Fitting a nanobody to a DUF4177 domain-containing protein

How can one binder satisfy charged side chains, exposed backbone and aromatic rings on the same surface? That is the problem this site on a DUF4177 domain-containing protein poses to a nanobody: burying nonpolar surface is favorable, but polar groups stripped of water need new partners. All structures and binding effects described here come from computation, not measurement.

Target sequence: MVTTEERLELVGGVWAYQDRLATAFNEISVLEQMGEEGWELTGFGPLVLSFRRPEDAALRTRWTYERQQGRFTQKLRQELEGAGWLYVGSWMGTYHYFKRPA

Starting nanobody: QVQLQESGGGLVQPGGSLRLSCSASGSIFNIINMGWYRQALGKQRELVANIDSDGYPEYIDSVKGRFTISRDNAKNMVYLQMNSLKPEDTAVYFCNAFVQLPGVFYNSEDYWGQGTQVTVSS

Predicted complex (target, then binder):
Amino acid sequence: MVTTEERLELVGGVWAYQDRLATAFNEISVLEQMGEEGWELTGFGPLVLSFRRPEDAALRTRWTYERQQGRFTQKLRQELEGAGWLYVGSWMGTYHYFKRPA
Amino acid sequence: QVQLQESGGGLVQPGGSLRLSCSASGSIFNIINMGWYRQALGKQRELVANIDSDGYPEYIDSVKGRFTISRDNAKNMVYLQMNSLKPEDTAVYFCNAFVQLPGVFYNSEDYWGQGTQVTVSS
Repeated sequence: MVTTEERLELVGGVWAYQDRLATAFNEISVLEQMGEEGWELTGFGPLVLSFRRPEDAALRTRWTYERQQGRFTQKLRQELEGAGWLYVGSWMGTYHYFKRPA
Repeated sequence: QVQLQESGGGLVQPGGSLRLSCSASGSIFNIINMGWYRQALGKQRELVANIDSDGYPEYIDSVKGRFTISRDNAKNMVYLQMNSLKPEDTAVYFCNAFVQLPGVFYNSEDYWGQGTQVTVSS
């Protein structure tokens, strides 16, 4: 599968970046809204989610997100990656964030 | 970049023991997990054991109770103690590190050692 990053490199496209404030209580809604608008999660901190998307709307893809709670094991990672999920990162060793092109 | 160096492979009789070691060096930002995979002749590489940064181990069923993974975070070392070895454990064993890369994008990438041969033969 050709990734969004690979497509931008082929045509010389430009990334837009945006941060959103979010807490553990509302971050799932923020992720859903941003993913529908083509924003790919690239990082996060205690109260911030960081995103990118192509400036050219024709190059955008929608993103879906999943937060898993518990231990991060290679078995979990293999199962989710086998279903097309990409690991983004973990918070406090307990919350593990994945993204997938919709 | 991250470089992994394995040692400790060899030839051993069934029921014997080996201890594998792996050191990680280079531009290390955040090692999420370290572990061991193996590849037998004509087969796909498979997970054997993994250990997270908190020291929590994970094993495939066929090695539980026989293999023990451990980690020294201060030295960026991981060890696999292999006891009660069987002929079906014969394979090239690869050290793996799953590393979070620095930069604008938080991406994770697997790094692999060159492998060390373990042969269990009577």

Residues are numbered sequentially along each chain, not by an antibody scheme. Each variant is compared with the working design, the best so far, which is initially the starting nanobody.

What happens to affinity when the binder's CDR1 takes the swap isoleucine 32 to methionine? Predicted affinity falls. Ile32 only grazes the target's Phe72 and Tyr87, and with the longer, more flexible methionine the complex cannot be modelled reliably. Such light contacts do not explain the loss. Isoleucine stays.

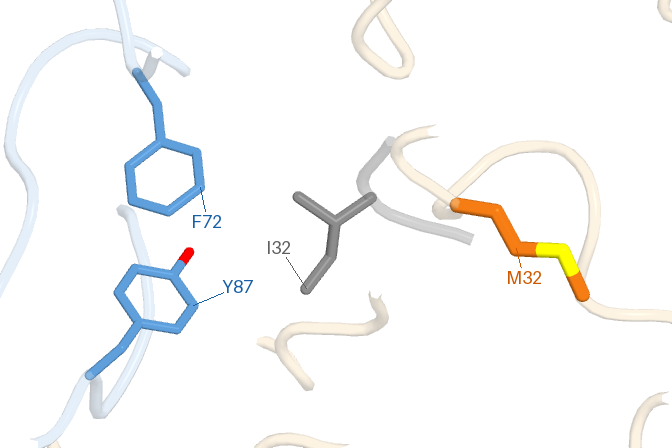
Isoleucine 32 to methionine, overlaid on the earlier pose, with the old side chain gray, the new one orange, and target Phe72 and Tyr87 blue. Each close-up shows one of several predicted models, with close polar atoms joined by dashes; the description keeps to bonds found in a majority of the models.

How do isoleucine 32 to leucine and phenylalanine 98 to aspartate change binding? They erode predicted binding, and both are dropped. The binder's Phe98, in CDR3, rests against target Phe72, Arg77 and Tyr87, whereas the variant has no dependable placement. Trading a ring for a small charged group probably costs that packing, though the leucine may share the blame.

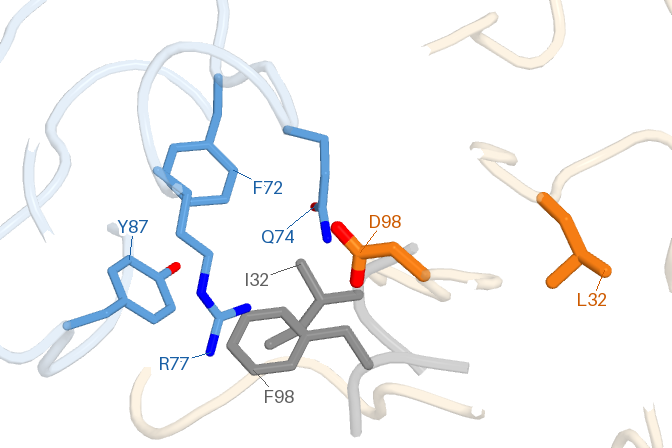
Phenylalanine 98 to aspartate and isoleucine 32 to leucine, with target Phe72, Gln74, Arg77 and Tyr87.

Does phenylalanine 105 to histidine make a better or a worse binder? A better one, by prediction. In CDR3, Phe105 lies against target Tyr17 and Thr42. Histidine keeps the Thr42 contact and exchanges Tyr17 for the target's Arg52, which it both touches and hydrogen-bonds. The binder's framework Tyr37 also gains a hydrogen bond to target Gln78. A compact ring with polar nitrogens plausibly suits this partly polar patch. His105 enters the working design.

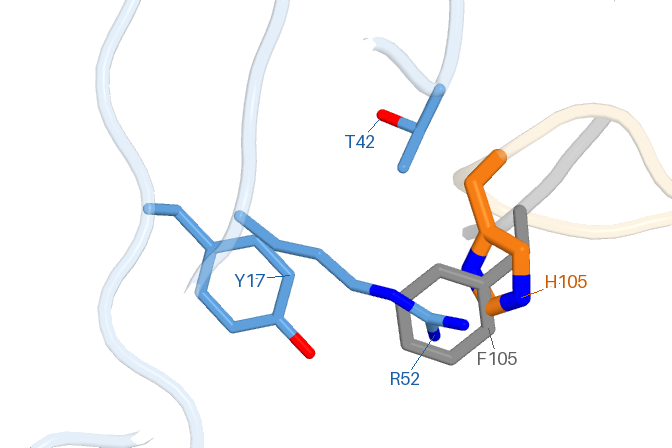
Phenylalanine 105 to histidine, with target Tyr17, Thr42 and Arg52.

What is the call on asparagine 50 to aspartate with tyrosine 106 to aspartate: keep, cut or indifferent? Cut; computed binding worsens greatly. Asn50 in CDR2 meets target Gln74, while Tyr106 in CDR3 covers target Gly43 and Val88 and bonds backbone to backbone with Thr42. No trustworthy complex emerges for the variant. Burying new negative charges may be too costly, but the two effects cannot be separated.

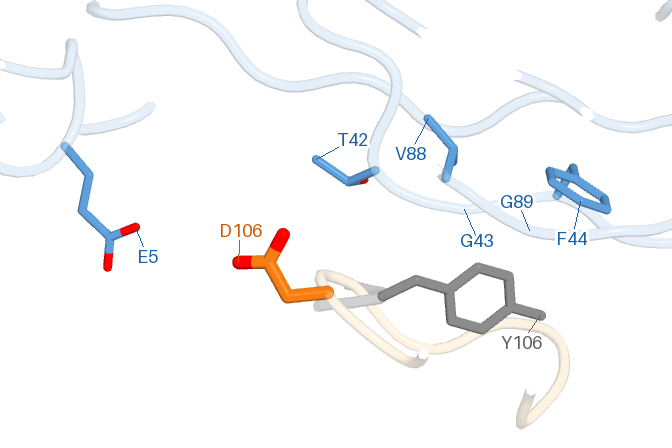
Tyrosine 106 to aspartate, with target Thr42, Gly43, Phe44 and Val88.

Does glutamate 58 to leucine leave binding unchanged? No, predicted binding drops sharply. Glu58 in CDR2 sits against target Thr73 and Gln74 and hydrogen-bonds to the backbone of Gln74 and Lys75, where a helix begins. Carboxylates suit the exposed backbone NH groups at the start of a helix. Leucine's side chain cannot accept such bonds, which may be why the variant finds no convincing fit. Glutamate stays.

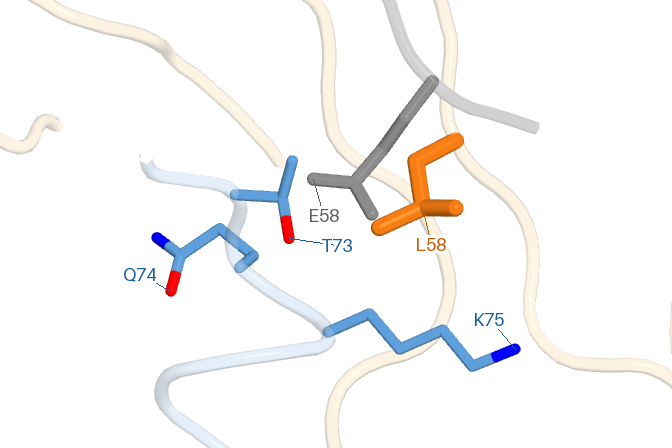
Glutamate 58 to leucine, with target Thr73, Gln74 and Lys75.

After tyrosine 59 to phenylalanine and aspartate 110 to leucine, does the nanobody bind more or less avidly? Less avidly, the prediction suggests, so neither is kept. The backbone of Tyr59 in CDR2 bonds to target Lys75, and Asp110 in CDR3 forms a salt bridge with target Arg77. Neither replacement holds a lasting contact.

The binder also shifts. Its Asn33 reaches target Phe72 and its Tyr37 bonds to target Gln74 and Arg77, but His105 leaves target Arg52 and Tyr106 loses its backbone pairing with target Thr42. The gains apparently fail to cover the losses.

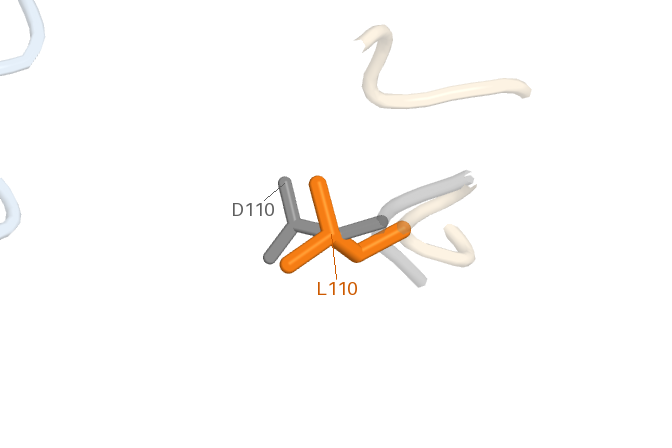
Aspartate 110 to leucine, with the earlier binder overlaid on the new pose and no target residue near enough to draw.

How does affinity respond to tyrosine 59 to tryptophan with serine 108 to aspartate? It is predicted to fall. The binder's Tyr59 reaches target Lys75 through its backbone, and Ser108 in CDR3 merely brushes target Tyr87. The variant's placement is uncertain, leaving open whether added bulk or added charge is responsible. Both swaps are discarded.

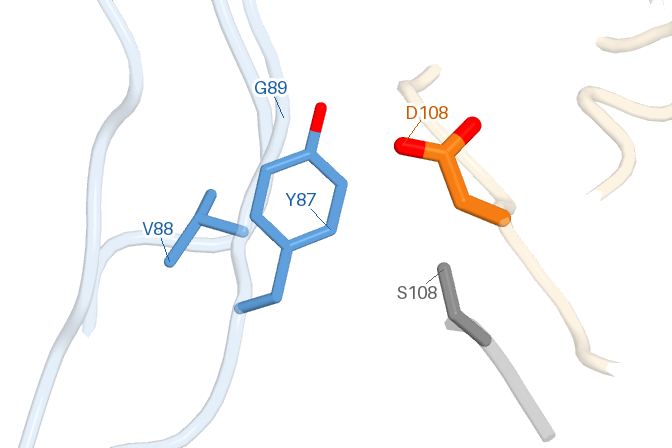
Serine 108 to aspartate, with target Tyr87, Val88 and Gly89.

Briefly, what does asparagine 107 to valine do to binding? It leaves modelled binding about as it is. Neither residue at this CDR3 position touches the target consistently, which may explain the tolerance. Nearby, the binder's His105 gives up target Arg52 and settles against Tyr17. With no clear gain, the working design is unchanged.

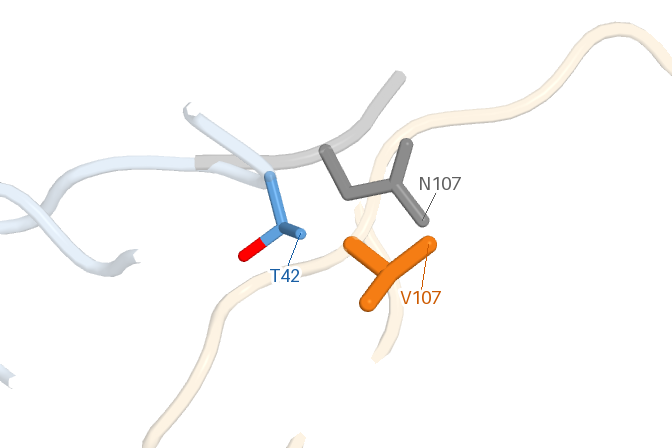
Asparagine 107 to valine near target Thr42, with the earlier binder overlaid on the new pose.

Would you judge the binder better or worse with isoleucine 32 to aspartate and tyrosine 106 to phenylalanine? Better, as computed, and both swaps carry forward. Where Ile32 skimmed target Tyr87, Asp32 makes a hydrogen bond to it. Phe106, lacking tyrosine's hydroxyl, leaves target Val88 and lies across Gly43, Phe44, Gly45 and Val48, while its backbone bonds to target Thr42 and Ser50. Glycines leave a strand's face open, which plausibly suits a flat, nonpolar ring.

The pose moves as well. The binder's Asn33 meets target Phe72, Asn50 bonds to target Gln74, and Phe98 trades target Phe72 for Val88. The binder's Tyr37 loses its bond to Gln78, and its Asp52 loses a salt bridge with target Arg71. Neither swap can claim the gain alone.

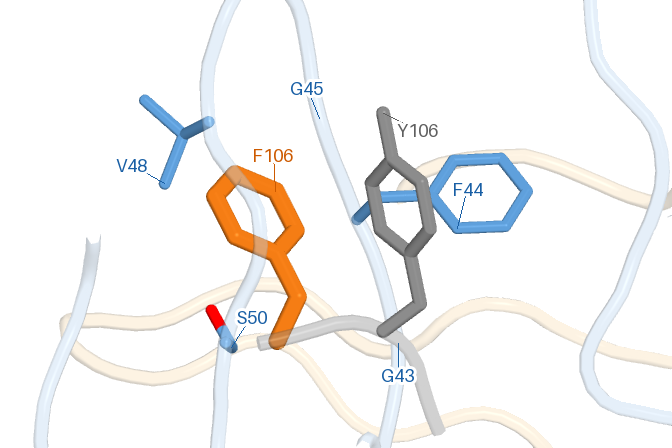
Tyrosine 106 to phenylalanine, with the earlier binder overlaid on the new pose, beside target Gly43, Phe44, Gly45, Val48 and Ser50.

Keep, cut or indifferent: phenylalanine 106 to tryptophan together with asparagine 107 to valine? Keep both; predicted binding improves. Trp106 retains the phenylalanine's contacts, extends to target Pro46 and adds a backbone-to-backbone hydrogen bond with target Gly43. Binder position 107 only brushes target Thr42 and Gly43, before and after. The broader ring is the likelier contributor, since valine alone was neutral earlier, but that was in a different pose and tryptophan is not tested alone.

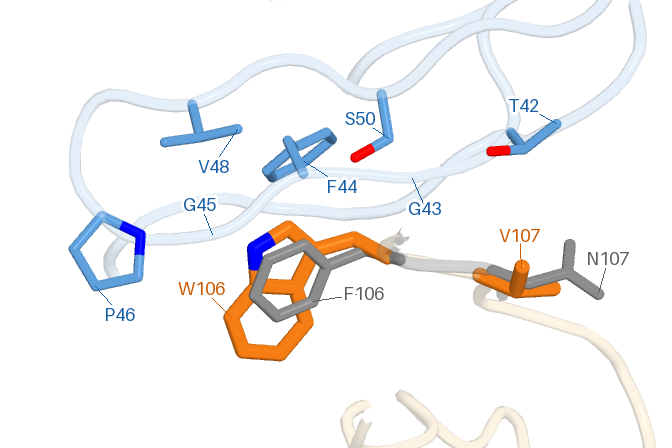
Phenylalanine 106 to tryptophan and asparagine 107 to valine, with target Thr42 through Pro46, Val48 and Ser50.

Is binding the same after histidine 105 to tyrosine? No, computed binding goes down steeply. In the working design, His105 rests on target Tyr17 and hydrogen-bonds to Asp19. Tyrosine keeps only the Tyr17 contact. Next door, the binder's Trp106 loses its backbone bonds to target Gly43 and Ser50 and its contact with Val48. The larger ring seems to unseat the loop, consistent with histidine also outperforming phenylalanine here. Histidine stays.

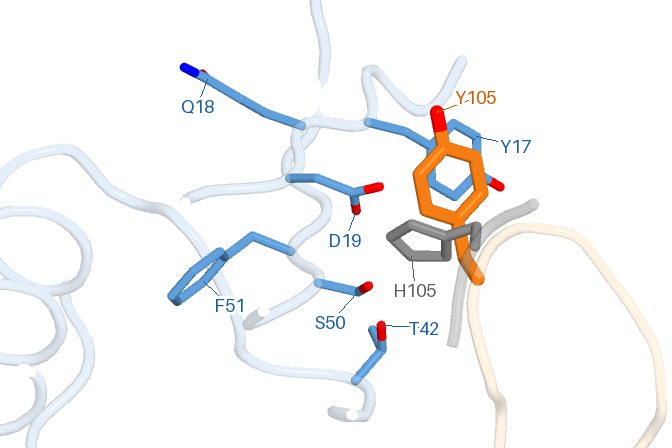
Histidine 105 to tyrosine, with target Tyr17, Asp19, Thr42 and Ser50.

With glutamate 58 to asparagine, is the target held more or less avidly? Far less avidly, by prediction, and no reliable complex is found. Asparagine can hydrogen-bond, but it is shorter and neutral, so it probably cannot reproduce glutamate's hold on the backbone of target Gln74 and Lys75. Together with the leucine result, this points to a need for reach, charge or both. Glu58 is retained.

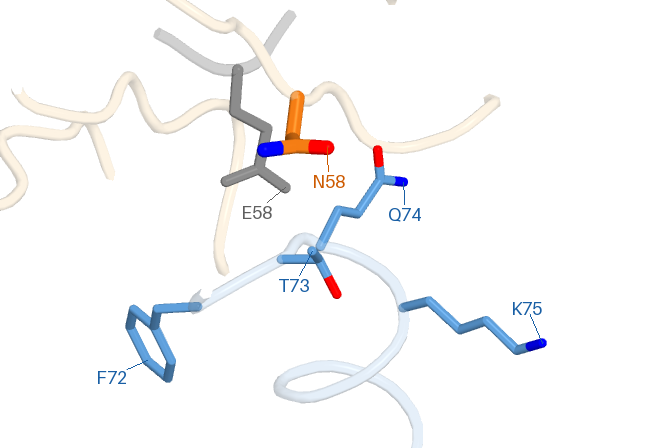
Glutamate 58 to asparagine, with target Phe72, Thr73, Gln74 and Lys75.

What becomes of affinity when asparagine 33 to lysine and aspartate 110 to glutamate are introduced? Expected affinity falls a long way, and both are set aside. Asn33 in CDR1 leans on target Phe72, and the binder's Asp110 pairs with target Arg77. The variant cannot be placed with confidence. Lysine may fit poorly beside the ring, or glutamate's extra carbon may misalign the salt bridge despite preserving the charge.

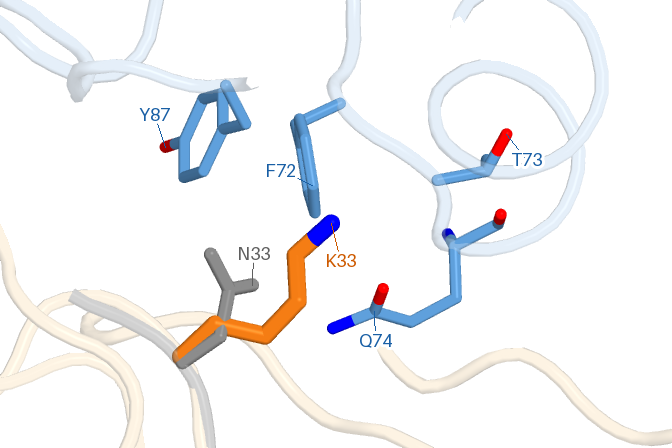
Asparagine 33 to lysine, overlaid on the earlier pose, with target Phe72, Thr73, Gln74 and Tyr87.

How, in short, do asparagine 33 to methionine and phenylalanine 98 to glutamine alter binding? They severely erode it in the prediction, leaving no credible pose. The binder's Phe98 now spans target Arg77, Tyr87, Val88 and Gly89, a surface that flexible, polar glutamine would probably cover poorly. Methionine could also disturb the contact with target Phe72. Neither swap is adopted.

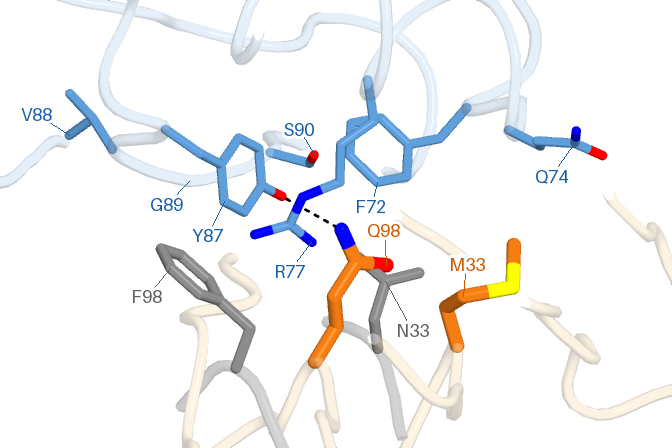
Phenylalanine 98 to glutamine and asparagine 33 to methionine, with target Phe72, Arg77, Tyr87, Val88 and Gly89.

Do asparagine 33 to phenylalanine and valine 104 to threonine give a better or a worse binder? A much worse one, as modelled, so both are left out. Val104 in CDR3 scarcely reaches target Asp19, and threonine is similar in size. A bulky ring replacing Asn33 against target Phe72 is the more obvious suspect, but without a dependable structure, crowding remains a guess.

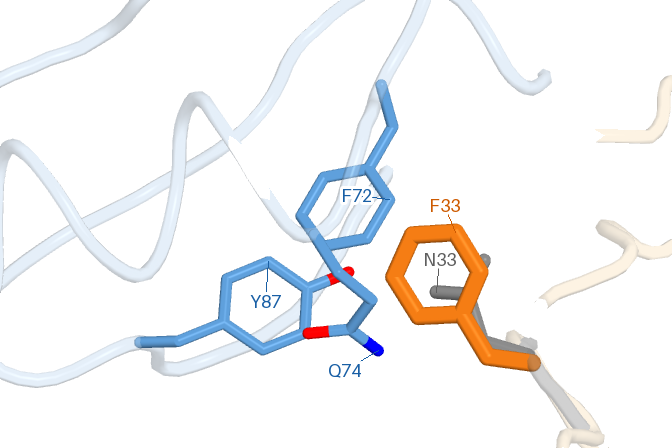
Asparagine 33 to phenylalanine, overlaid on the earlier pose, with target Phe72, Gln74 and Tyr87.

Should aspartate 110 to alanine be kept, cut or treated with indifference? Cut; predicted binding worsens drastically, and no settled pose emerges. Alanine removes the carboxylate that pairs with target Arg77. This swap isolates binder position 110 and suggests that the salt bridge is a major support, in line with the losses in the variants carrying leucine or glutamate there.

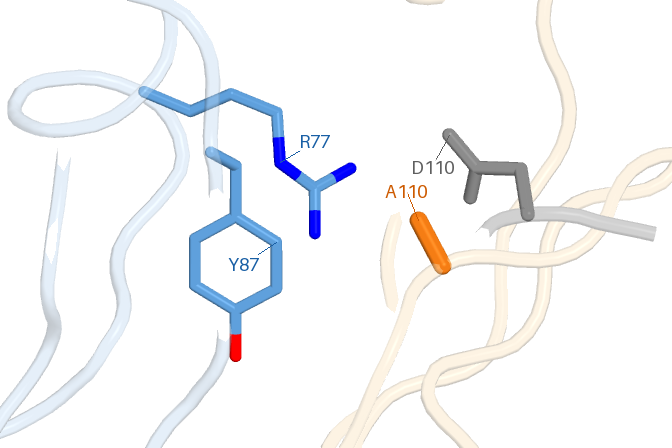
Aspartate 110 to alanine, with target Arg77 and Tyr87.

The best design overall combines isoleucine 32 to aspartate, phenylalanine 105 to histidine, tyrosine 106 to tryptophan and asparagine 107 to valine. It is predicted to bind far better than the starting nanobody, with a confidently modelled interface.

Final sequence: QVQLQESGGGLVQPGGSLRLSCSASGSIFNIDNMGWYRQALGKQRELVANIDSDGYPEYIDSVKGRFTISRDNAKNMVYLQMNSLKPEDTAVYFCNAFVQLPGVHWVSEDYWGQGTQVTVSS

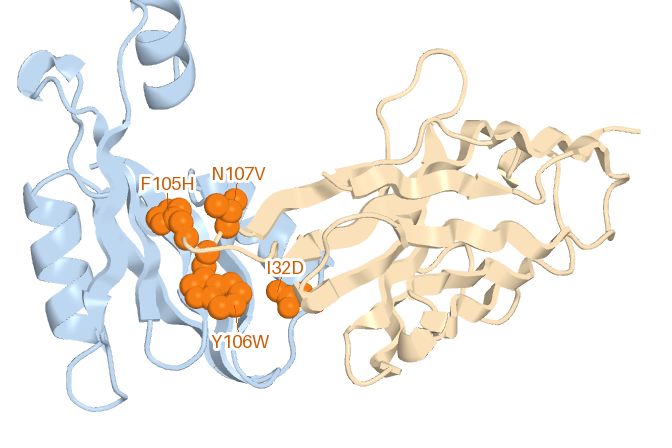
The final complex, with the target pale blue, the binder pale orange and side chains that differ from the start as orange spheres.

What, then, does this target want? The predictions favor two well-placed acids on the binder: Glu58 against the backbone of target Gln74 and Lys75, and Asp110 opposite target Arg77. They favor aromatic rings over the target's strands, with Phe98 covering the target from Tyr87 to Gly89 and Trp106 covering it from Gly43 to Pro46, supported by hydrogen bonds from the CDR3 backbone. At binder position 105 they prefer histidine, a small polar ring that can touch target Tyr17 while bonding to Asp19.

The evidence for the binder's Phe98 and Trp106 comes from paired swaps, as does that for its small polar residues: Asp32 near target Tyr87, Asn33 at target Phe72 and Asn50 at target Gln74. With that caution, the predictions argue against removing or resizing the two anchoring acids, putting acids or amides in place of the packing rings, and enlarging binder positions 33 or 105.